# Side-chain swaps in a minibinder against an SMI1-KNR4 protein

How does a small protein settle onto a surface where acidic side chains lie among greasy and aromatic ones? It must bury nonpolar groups while leaving the charges with partners or water. That is the problem posed by this site on an SMI1-KNR4 cell-wall protein from Bacillaceae, possibly one domain of a larger chain. All structures and outcomes here are computed, not measured in a laboratory.

Target sequence: MVYKEILKKIHDTPTDYKFDKLIDSVIDEDSMLDGIPQDYINFLKEVGYGSVSDGYFMFYGGLIEADEIYDANDNPEIKNILLFGDNFSGDAIGFQTTNNWSIVEIWHEDLSIIPRDEKSFRELAERIFLREL

Starting minibinder, 85 residues: SRSLERAEKLKGILPSRKKEELLKMAREPSTSIGQLKFHIRIIELFLEEAGIDVSDPAKPGSLSNYENAKEVLDELKEILEEKVR

Each variant is made from, and compared with, the best design so far, called the baseline. Swapped residues always belong to the binder, and the residues they touch belong to the target.

## Glu5Thr, Ser32Thr and Gln35Val

Q: Glu5, in helix 1, packs against Ser25, Val26 and Glu29. Loop residue Ser32 hydrogen-bonds to His108, and Gln35, in helix 3, touches His108 and bonds to the Ser89 backbone. Could Glu5Thr, Ser32Thr and Gln35Val boost affinity?

A: No, they are predicted to reduce it. Thr5 loses contact, Thr32 only grazes His108, and Val35 rests on Ser89. The two lost hydrogen bonds may matter, but no swap can be singled out.

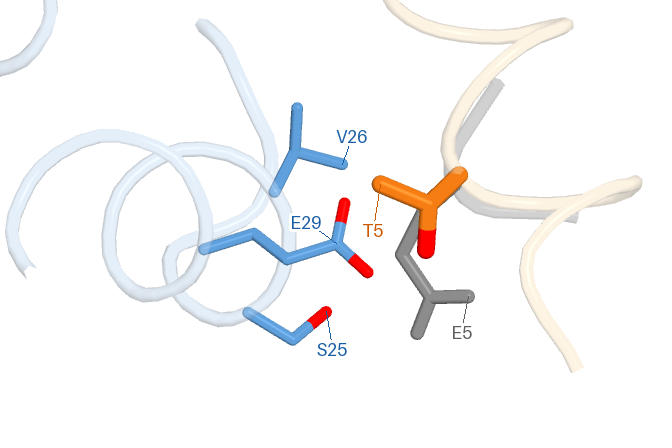
Glu5Thr near Ser25, Val26 and Glu29, with the old side chain gray, the new one orange and target residues blue. Here and below, any dashes link polar atoms that lie close in one sampled model; the text goes by what most predictions agree on, which may be fewer bonds.

## Ser32Val

Q: Ser32 offers its hydroxyl to His108. Does Ser32Val alone impair binding?

A: Yes, predicted binding is badly impaired. Valine cannot form that hydrogen bond and merely brushes His108 and Glu109. Threonine also missed the bond despite its hydroxyl, suggesting that this spot needs a side chain both polar and small.

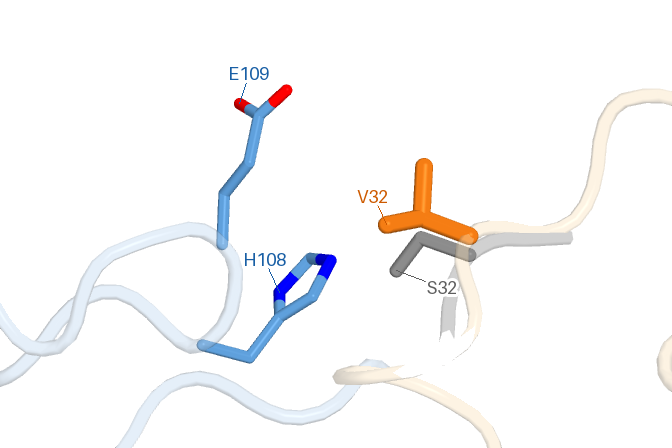
Ser32Val near the target's His108 and Glu109.

## His39Arg

Q: His39, in helix 3, lightly touches Phe88 and Ser89. How does His39Arg fare against the baseline?

A: It fares far worse in the prediction. Arg39 forms a salt bridge with Asp86 and packs on Phe88, but the binder's Arg17 loses those same contacts. The two arginines probably compete for one site.

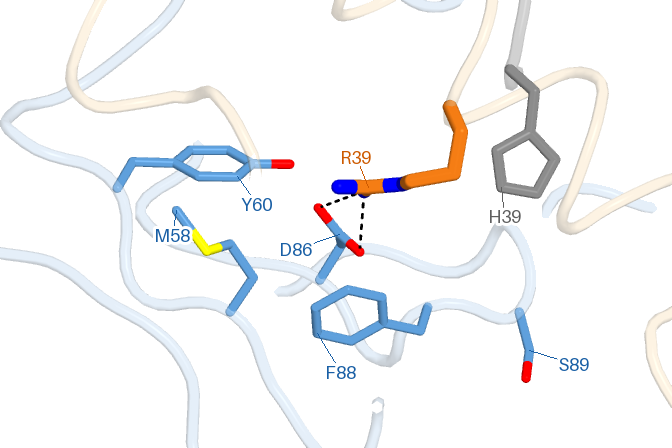
His39Arg with the target's Asp86, Phe88 and Ser89.

## Gly12Asp

Q: Gly12, in helix 1, makes faint contact with Tyr49 and Met58. Would Gly12Asp change how the binder holds the target?

A: Yes, it is expected to bind more weakly. Asp12 only skims Tyr49, and the binder's Lys9 loses its hydrogen bond to the target's Leu63 backbone. An unpaired negative charge may be unwelcome on this acidic surface.

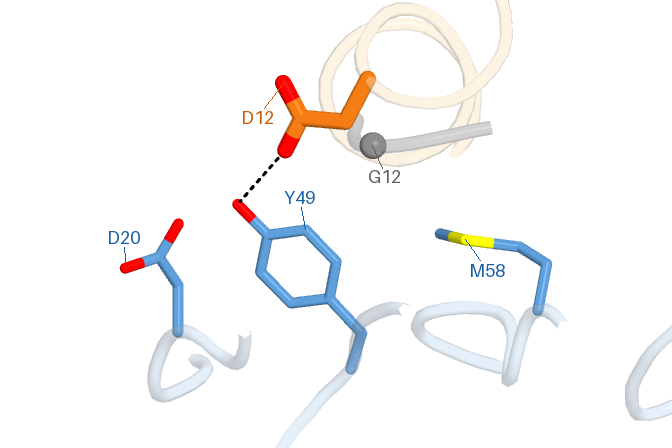
Gly12Asp near the target's Asp20, Tyr49 and Met58.

## Ile42Tyr

Q: Ile42, in helix 3, packs against Ile69. Is Ile42Tyr likely to strengthen binding?

A: No, it is predicted to weaken it. Tyr42 keeps Ile69 and adds packing and a hydrogen bond with Tyr60. These contacts do not explain the decline, though the larger ring may fit awkwardly.

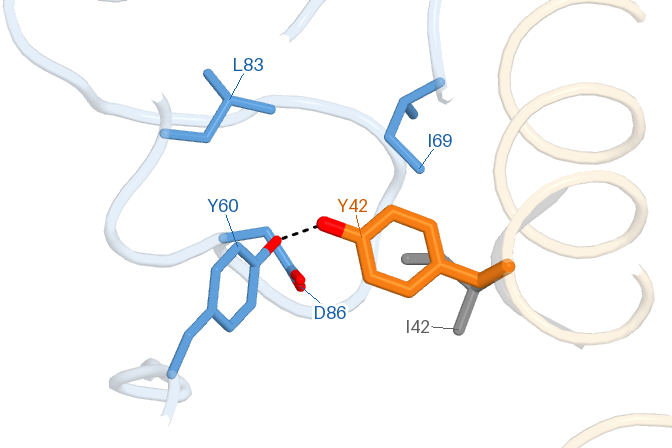
Ile42Tyr with the target's Tyr60 and Ile69.

## Glu5Lys, Arg17Ser and Leu45Phe

Q: Glu5 lies beside the like-charged Glu29, loop residue Arg17 pairs with Asp86 and packs on Phe88, and Leu45, in helix 3, leans on Glu68. Could Glu5Lys, Arg17Ser and Leu45Phe raise affinity?

A: No, predicted affinity falls sharply. Phe45 still touches Glu68, but neither Lys5 nor Ser17 finds a lasting partner. Giving up two sets of contacts plausibly contributes, in unknown shares.

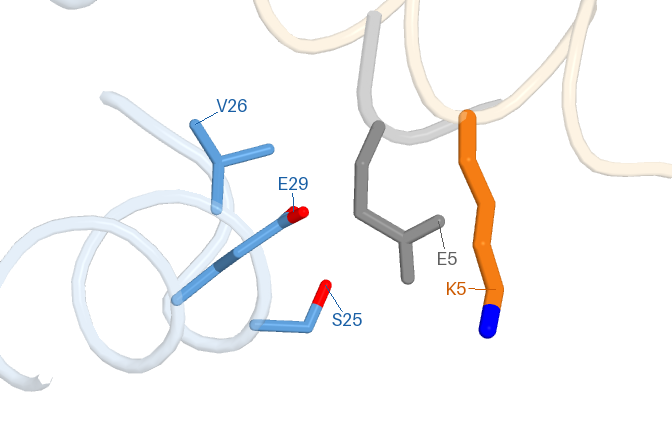
Glu5Lys near the target's Ser25, Val26 and Glu29.

## Glu8Leu

Q: Glu8, in helix 1, lies against Ile23 and Val26. Does Glu8Leu impair binding?

A: No, it improves predicted binding and becomes the baseline. Leu8 touches the same two nonpolar residues, probably suiting them better than a carboxylate does. Elsewhere, the binder's Pro15 gains contact with the target's Phe88, while Arg17 trades its salt bridge for a bond to the target's Asp54 backbone.

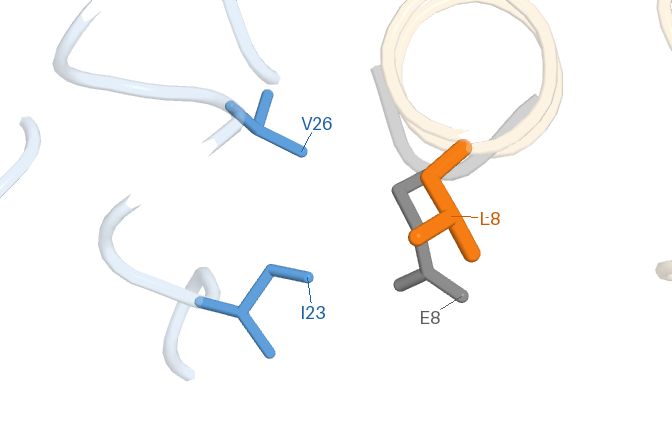
Glu8Leu with the target's Ile23 and Val26.

## Glu5Arg, Leu10Ile and Ile42Ala

Q: Glu5 now also hydrogen-bonds to Ser25, its helix neighbor Leu10 grazes Ile64, and Ile42 packs on Ile69. How do Glu5Arg, Leu10Ile and Ile42Ala compare with the baseline?

A: They are computed to do far worse. Arg5 and Ile10 hold no stable contact, Ala42 scarcely reaches Ile69, and the binder's Lys9 loses the target's Leu63 and Ile64. Thinner packing on both helices may be responsible.

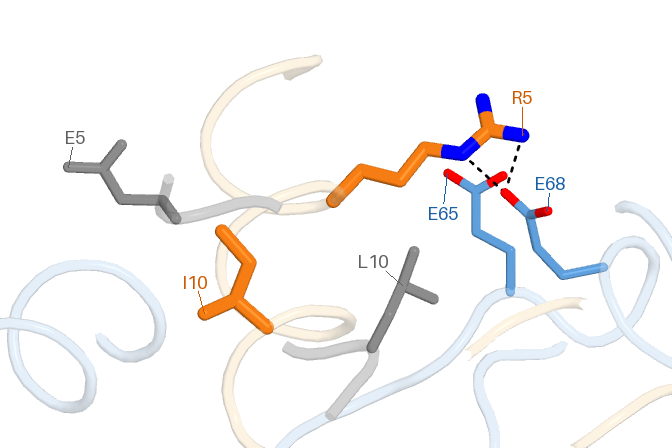
Glu5Arg and Leu10Ile with the target's Glu65 and Glu68, the old binder laid onto the new pose.

## Pro15Asp, Ser16Asn and Lys18Pro

Q: At the end of helix 1, Pro15 packs on Phe88. In the following loop, Ser16 hydrogen-bonds to Ser51 and Lys18 has no regular partner. Would Pro15Asp, Ser16Asn and Lys18Pro make a difference?

A: Yes, modelled binding is stronger, and all three enter the baseline. Asp15 hydrogen-bonds to Tyr49 despite lying near Asp20. Asn16 bonds to Ser51 and the backbone of the target's Lys18, while Pro18 makes no steady contact. The binder's Arg17 regains the target's Asp86, and its Lys59 pairs with the target's Asp20. A richer polar network and a stiffer loop could both help, but the credit cannot be divided.

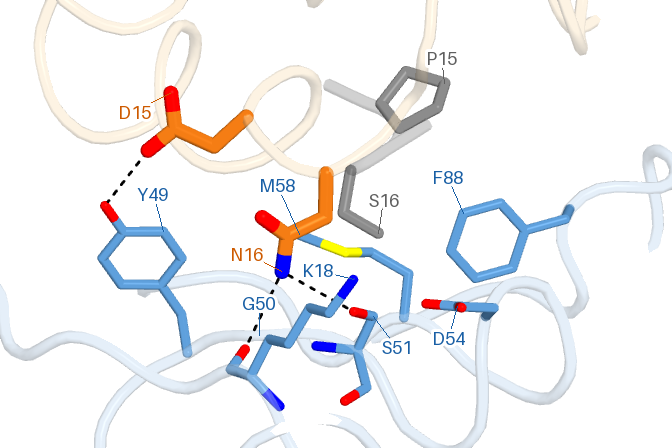
Ser16Asn and Pro15Asp with the target's Lys18, Tyr49, Ser51 and Phe88.

## Arg17Lys

Q: Arg17 again engages both Asp86 and Phe88. Is Arg17Lys likely to tighten binding?

A: No, the prediction is weaker binding. Lys17 keeps the charge but leaves both partners for Met58. Arginine's longer reach and flat guanidinium group probably let it meet a carboxylate and an aromatic ring together.

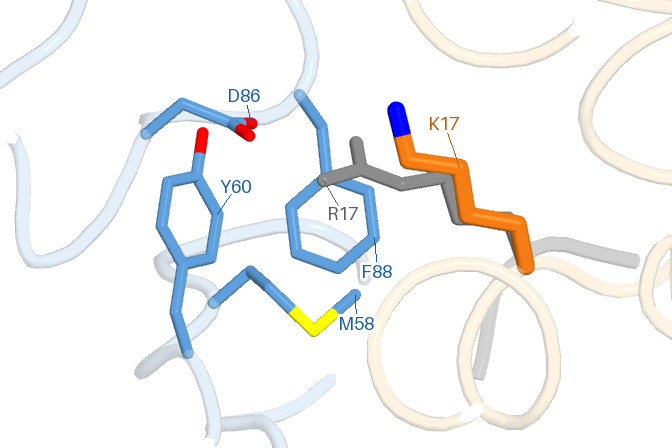
Arg17Lys with the target's Met58, Asp86 and Phe88.

## Arg41Ala

Q: Arg41, in helix 3, bonds to the Glu68 backbone and packs on Ile69. Could Arg41Ala boost affinity?

A: No, predicted affinity stays about level, and the baseline keeps Arg41. Ala41 still touches Ile69, so the lost hydrogen bond apparently adds little.

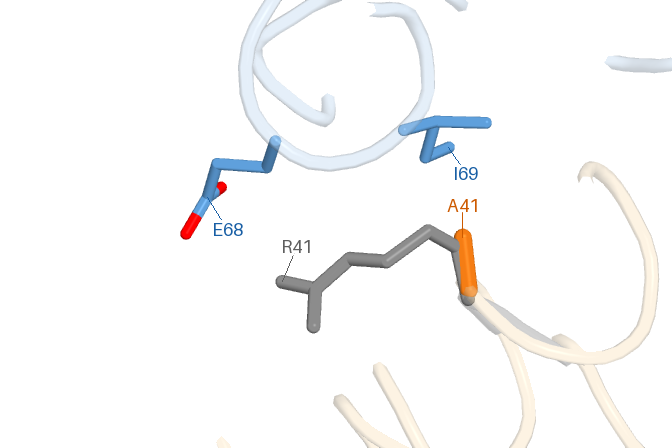
Arg41Ala with the target's Glu68 and Ile69.

## Glu5Arg, Asp15Glu and Arg41Phe

Q: Glu5 touches Ser25, Val26 and Glu29, Asp15 bonds to and packs on Tyr49, and Arg41 meets Glu68 and Ile69. Do Glu5Arg, Asp15Glu and Arg41Phe impair binding?

A: Yes, severely, according to the model. Arg5 gains a salt bridge with Glu29 but loses Ser25. Glu15 keeps only the hydrogen bond to Tyr49, Phe41 keeps only Ile69, and the binder's Asn16 loses its bond to the target's Ser51. The new charge pair evidently cannot offset the other changes.

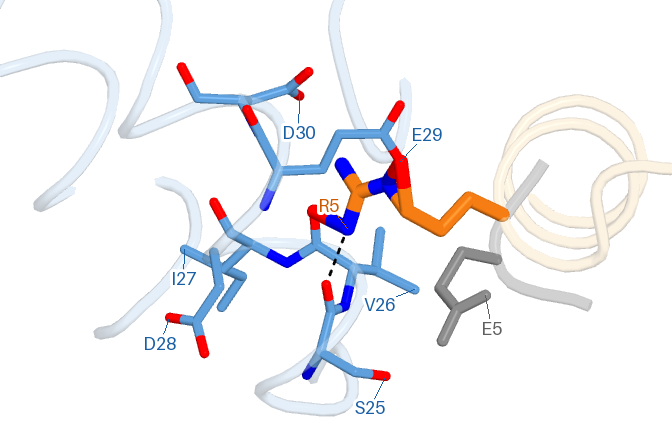
Glu5Arg with the target's Ser25, Val26 and Glu29.

## Gly12Arg

Q: Gly12 still hardly touches Tyr49 and Met58. How does Gly12Arg fare?

A: It is predicted to fare about equally and is not carried forward. Arg12 packs on Leu22 and Tyr49, while the binder's Leu8 loses the target's Ile23. Since a large side chain fits, aspartate's earlier penalty probably reflects charge more than size.

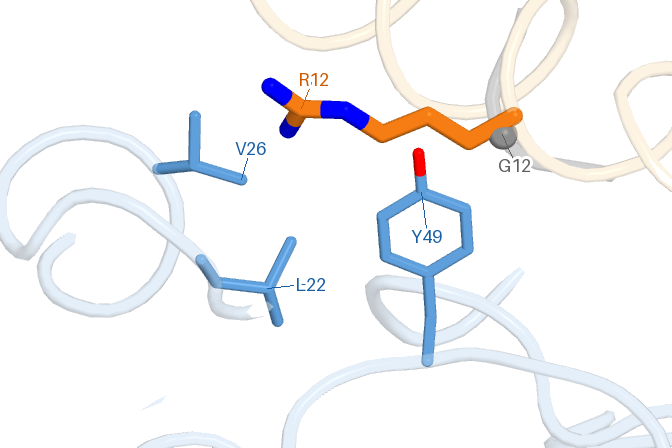
Gly12Arg with the target's Leu22, Val26 and Tyr49.

## Gln35Leu

Q: Gln35 packs against His108. Would Gln35Leu alter binding?

A: Yes, it is expected to be much weaker. Leu35 rests on Ser89 instead, and the binder's His39 loses a hydrogen bond to the target's Phe88 backbone. A polar amide may suit this histidine and serine patch better than a branched hydrocarbon.

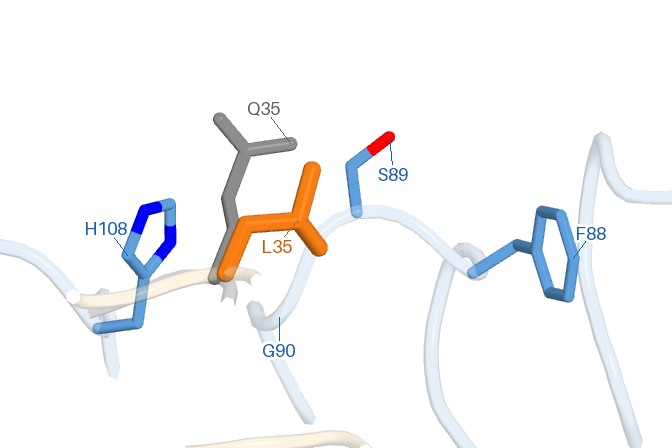
Gln35Leu with the target's Phe88, Ser89 and His108.

## Leu8Gln, Ser32Val and Leu45Gln

Q: Leu8 covers Ile23 and Val26, Ser32 bonds to His108, and Leu45 packs on Glu68. Are Leu8Gln, Ser32Val and Leu45Gln likely to strengthen binding?

A: No, they are predicted to weaken it greatly. Gln45 bonds to the Glu68 backbone, but Gln8 only brushes Val26 and Val32 loses the His108 bond. Ser32Val was costly alone, so it could explain much of this.

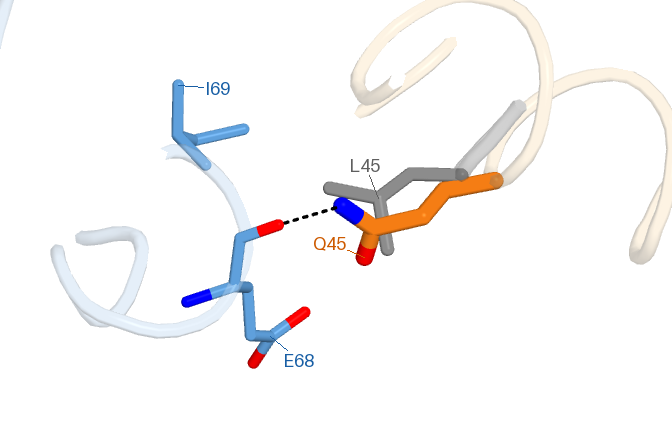
Leu45Gln with the target's Glu68 and Ile69.

## Arg17Glu, Phe38Ile and Leu45Ile

Q: Arg17 holds Asp86 and Phe88. In helix 3, Phe38 packs among Ile69, Tyr70, Asp86 and Gly90, and Leu45 touches Glu68. Could Arg17Glu, Phe38Ile and Leu45Ile increase affinity?

A: No, computed affinity drops steeply. Glu17 loses contact, plausibly repelled by Asp86. Ile38 no longer reaches Tyr70, and Ile45 just grazes Glu68 and Ile69. Any of these losses could contribute.

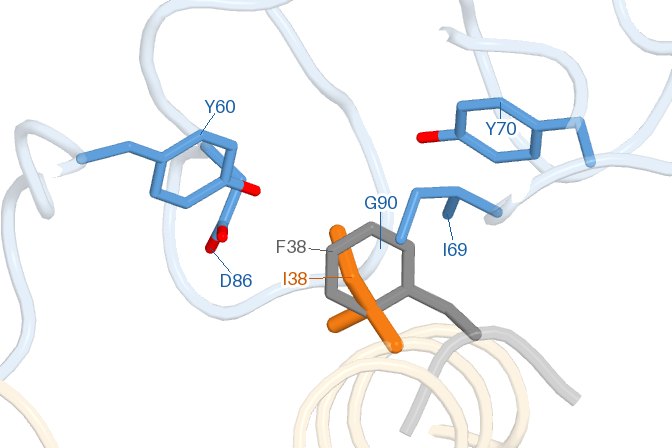
Phe38Ile with the target's Ile69, Tyr70, Asp86 and Gly90.

## Lys11Trp, Arg17Ala and Gln35Leu

Q: Lys11, in helix 1, skims Tyr49, Arg17 holds Asp86 and Phe88, and Gln35 touches His108. Do Lys11Trp, Arg17Ala and Gln35Leu impair binding?

A: Yes, predicted binding suffers heavily. The binder shifts on the target, Trp11 and Ala17 find no stable partners, and Leu35 moves to Ser89. Positions 17 and 35 have each proved sensitive alone, so tryptophan's role is unclear.

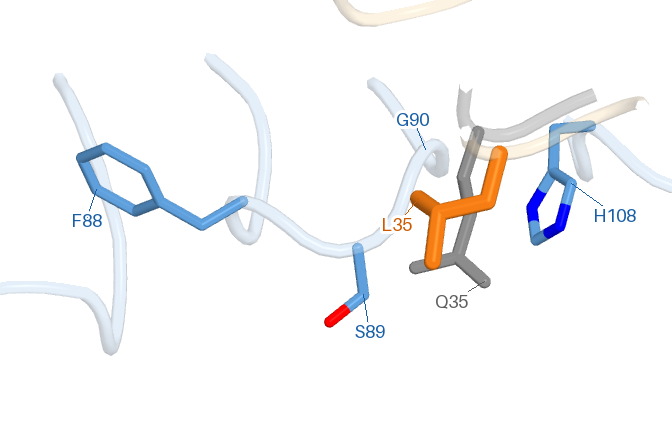
Gln35Leu with the target's Phe88, Ser89, Gly90 and His108.

## Leu45Phe

Q: Leu45 packs on Glu68. How does Leu45Phe fare by itself?

A: It fares worse in the model. Phe45 spreads across Ile64, Glu68 and Ile69, but the binder's Arg6 loses its salt bridge with Glu68. The ring may crowd out that pairing.

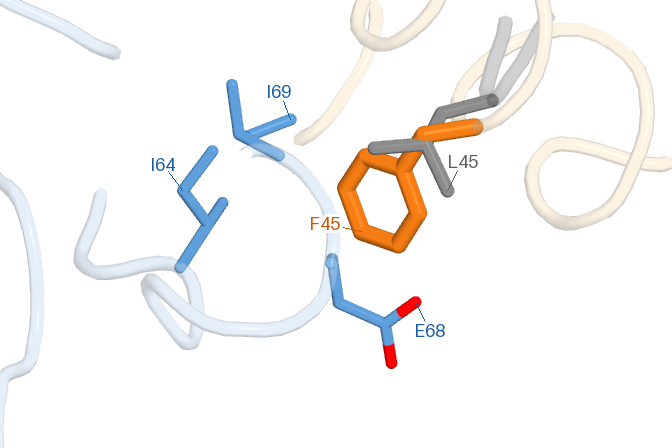
Leu45Phe with the target's Ile64, Glu68 and Ile69.

## The final design

The best design carries Glu8Leu, Pro15Asp, Ser16Asn and Lys18Pro. It is predicted to bind far better than the start, with a confidently modelled interface.

Final sequence: SRSLERALKLKGILDNRPKEELLKMAREPSTSIGQLKFHIRIIELFLEEAGIDVSDPAKPGSLSNYENAKEVLDELKEILEEKVR

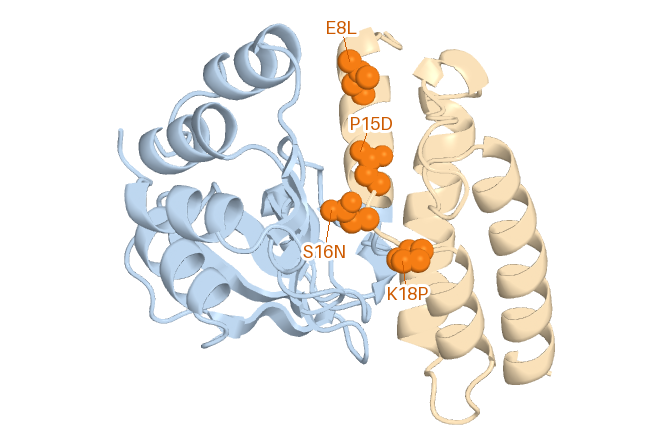
The final complex, with the target pale blue, the binder pale orange and side chains that differ from the start as orange spheres.

## What this target wants

Along helix 1, the predictions favor leucine at binder position 8, against the target's Ile23 and Val26. The binder's Arg6 and Lys9 pair with the target's Glu68 and Asp30, though neither was varied. Glu5 appears worth keeping, but was only replaced alongside other swaps. Asp15, Asn16 and Pro18 are favored as a set, with the first two bonding to the target's Tyr49 and Ser51.

Single swaps support arginine at 17 for the target's Asp86 and Phe88, and serine at 32 and glutamine at 35 for its His108. In helix 3, isoleucine at 42 and leucine at 45 are preferred to aromatic rings, while Phe38 packs broadly but was never tested alone. Position 41 tolerates alanine, and position 12 tolerates arginine.

The predictions argue against aspartate at 12, a competing arginine at 39, and nonpolar replacements facing the target's His108. Added contacts alone are a poor guide, especially when they displace an existing pairing.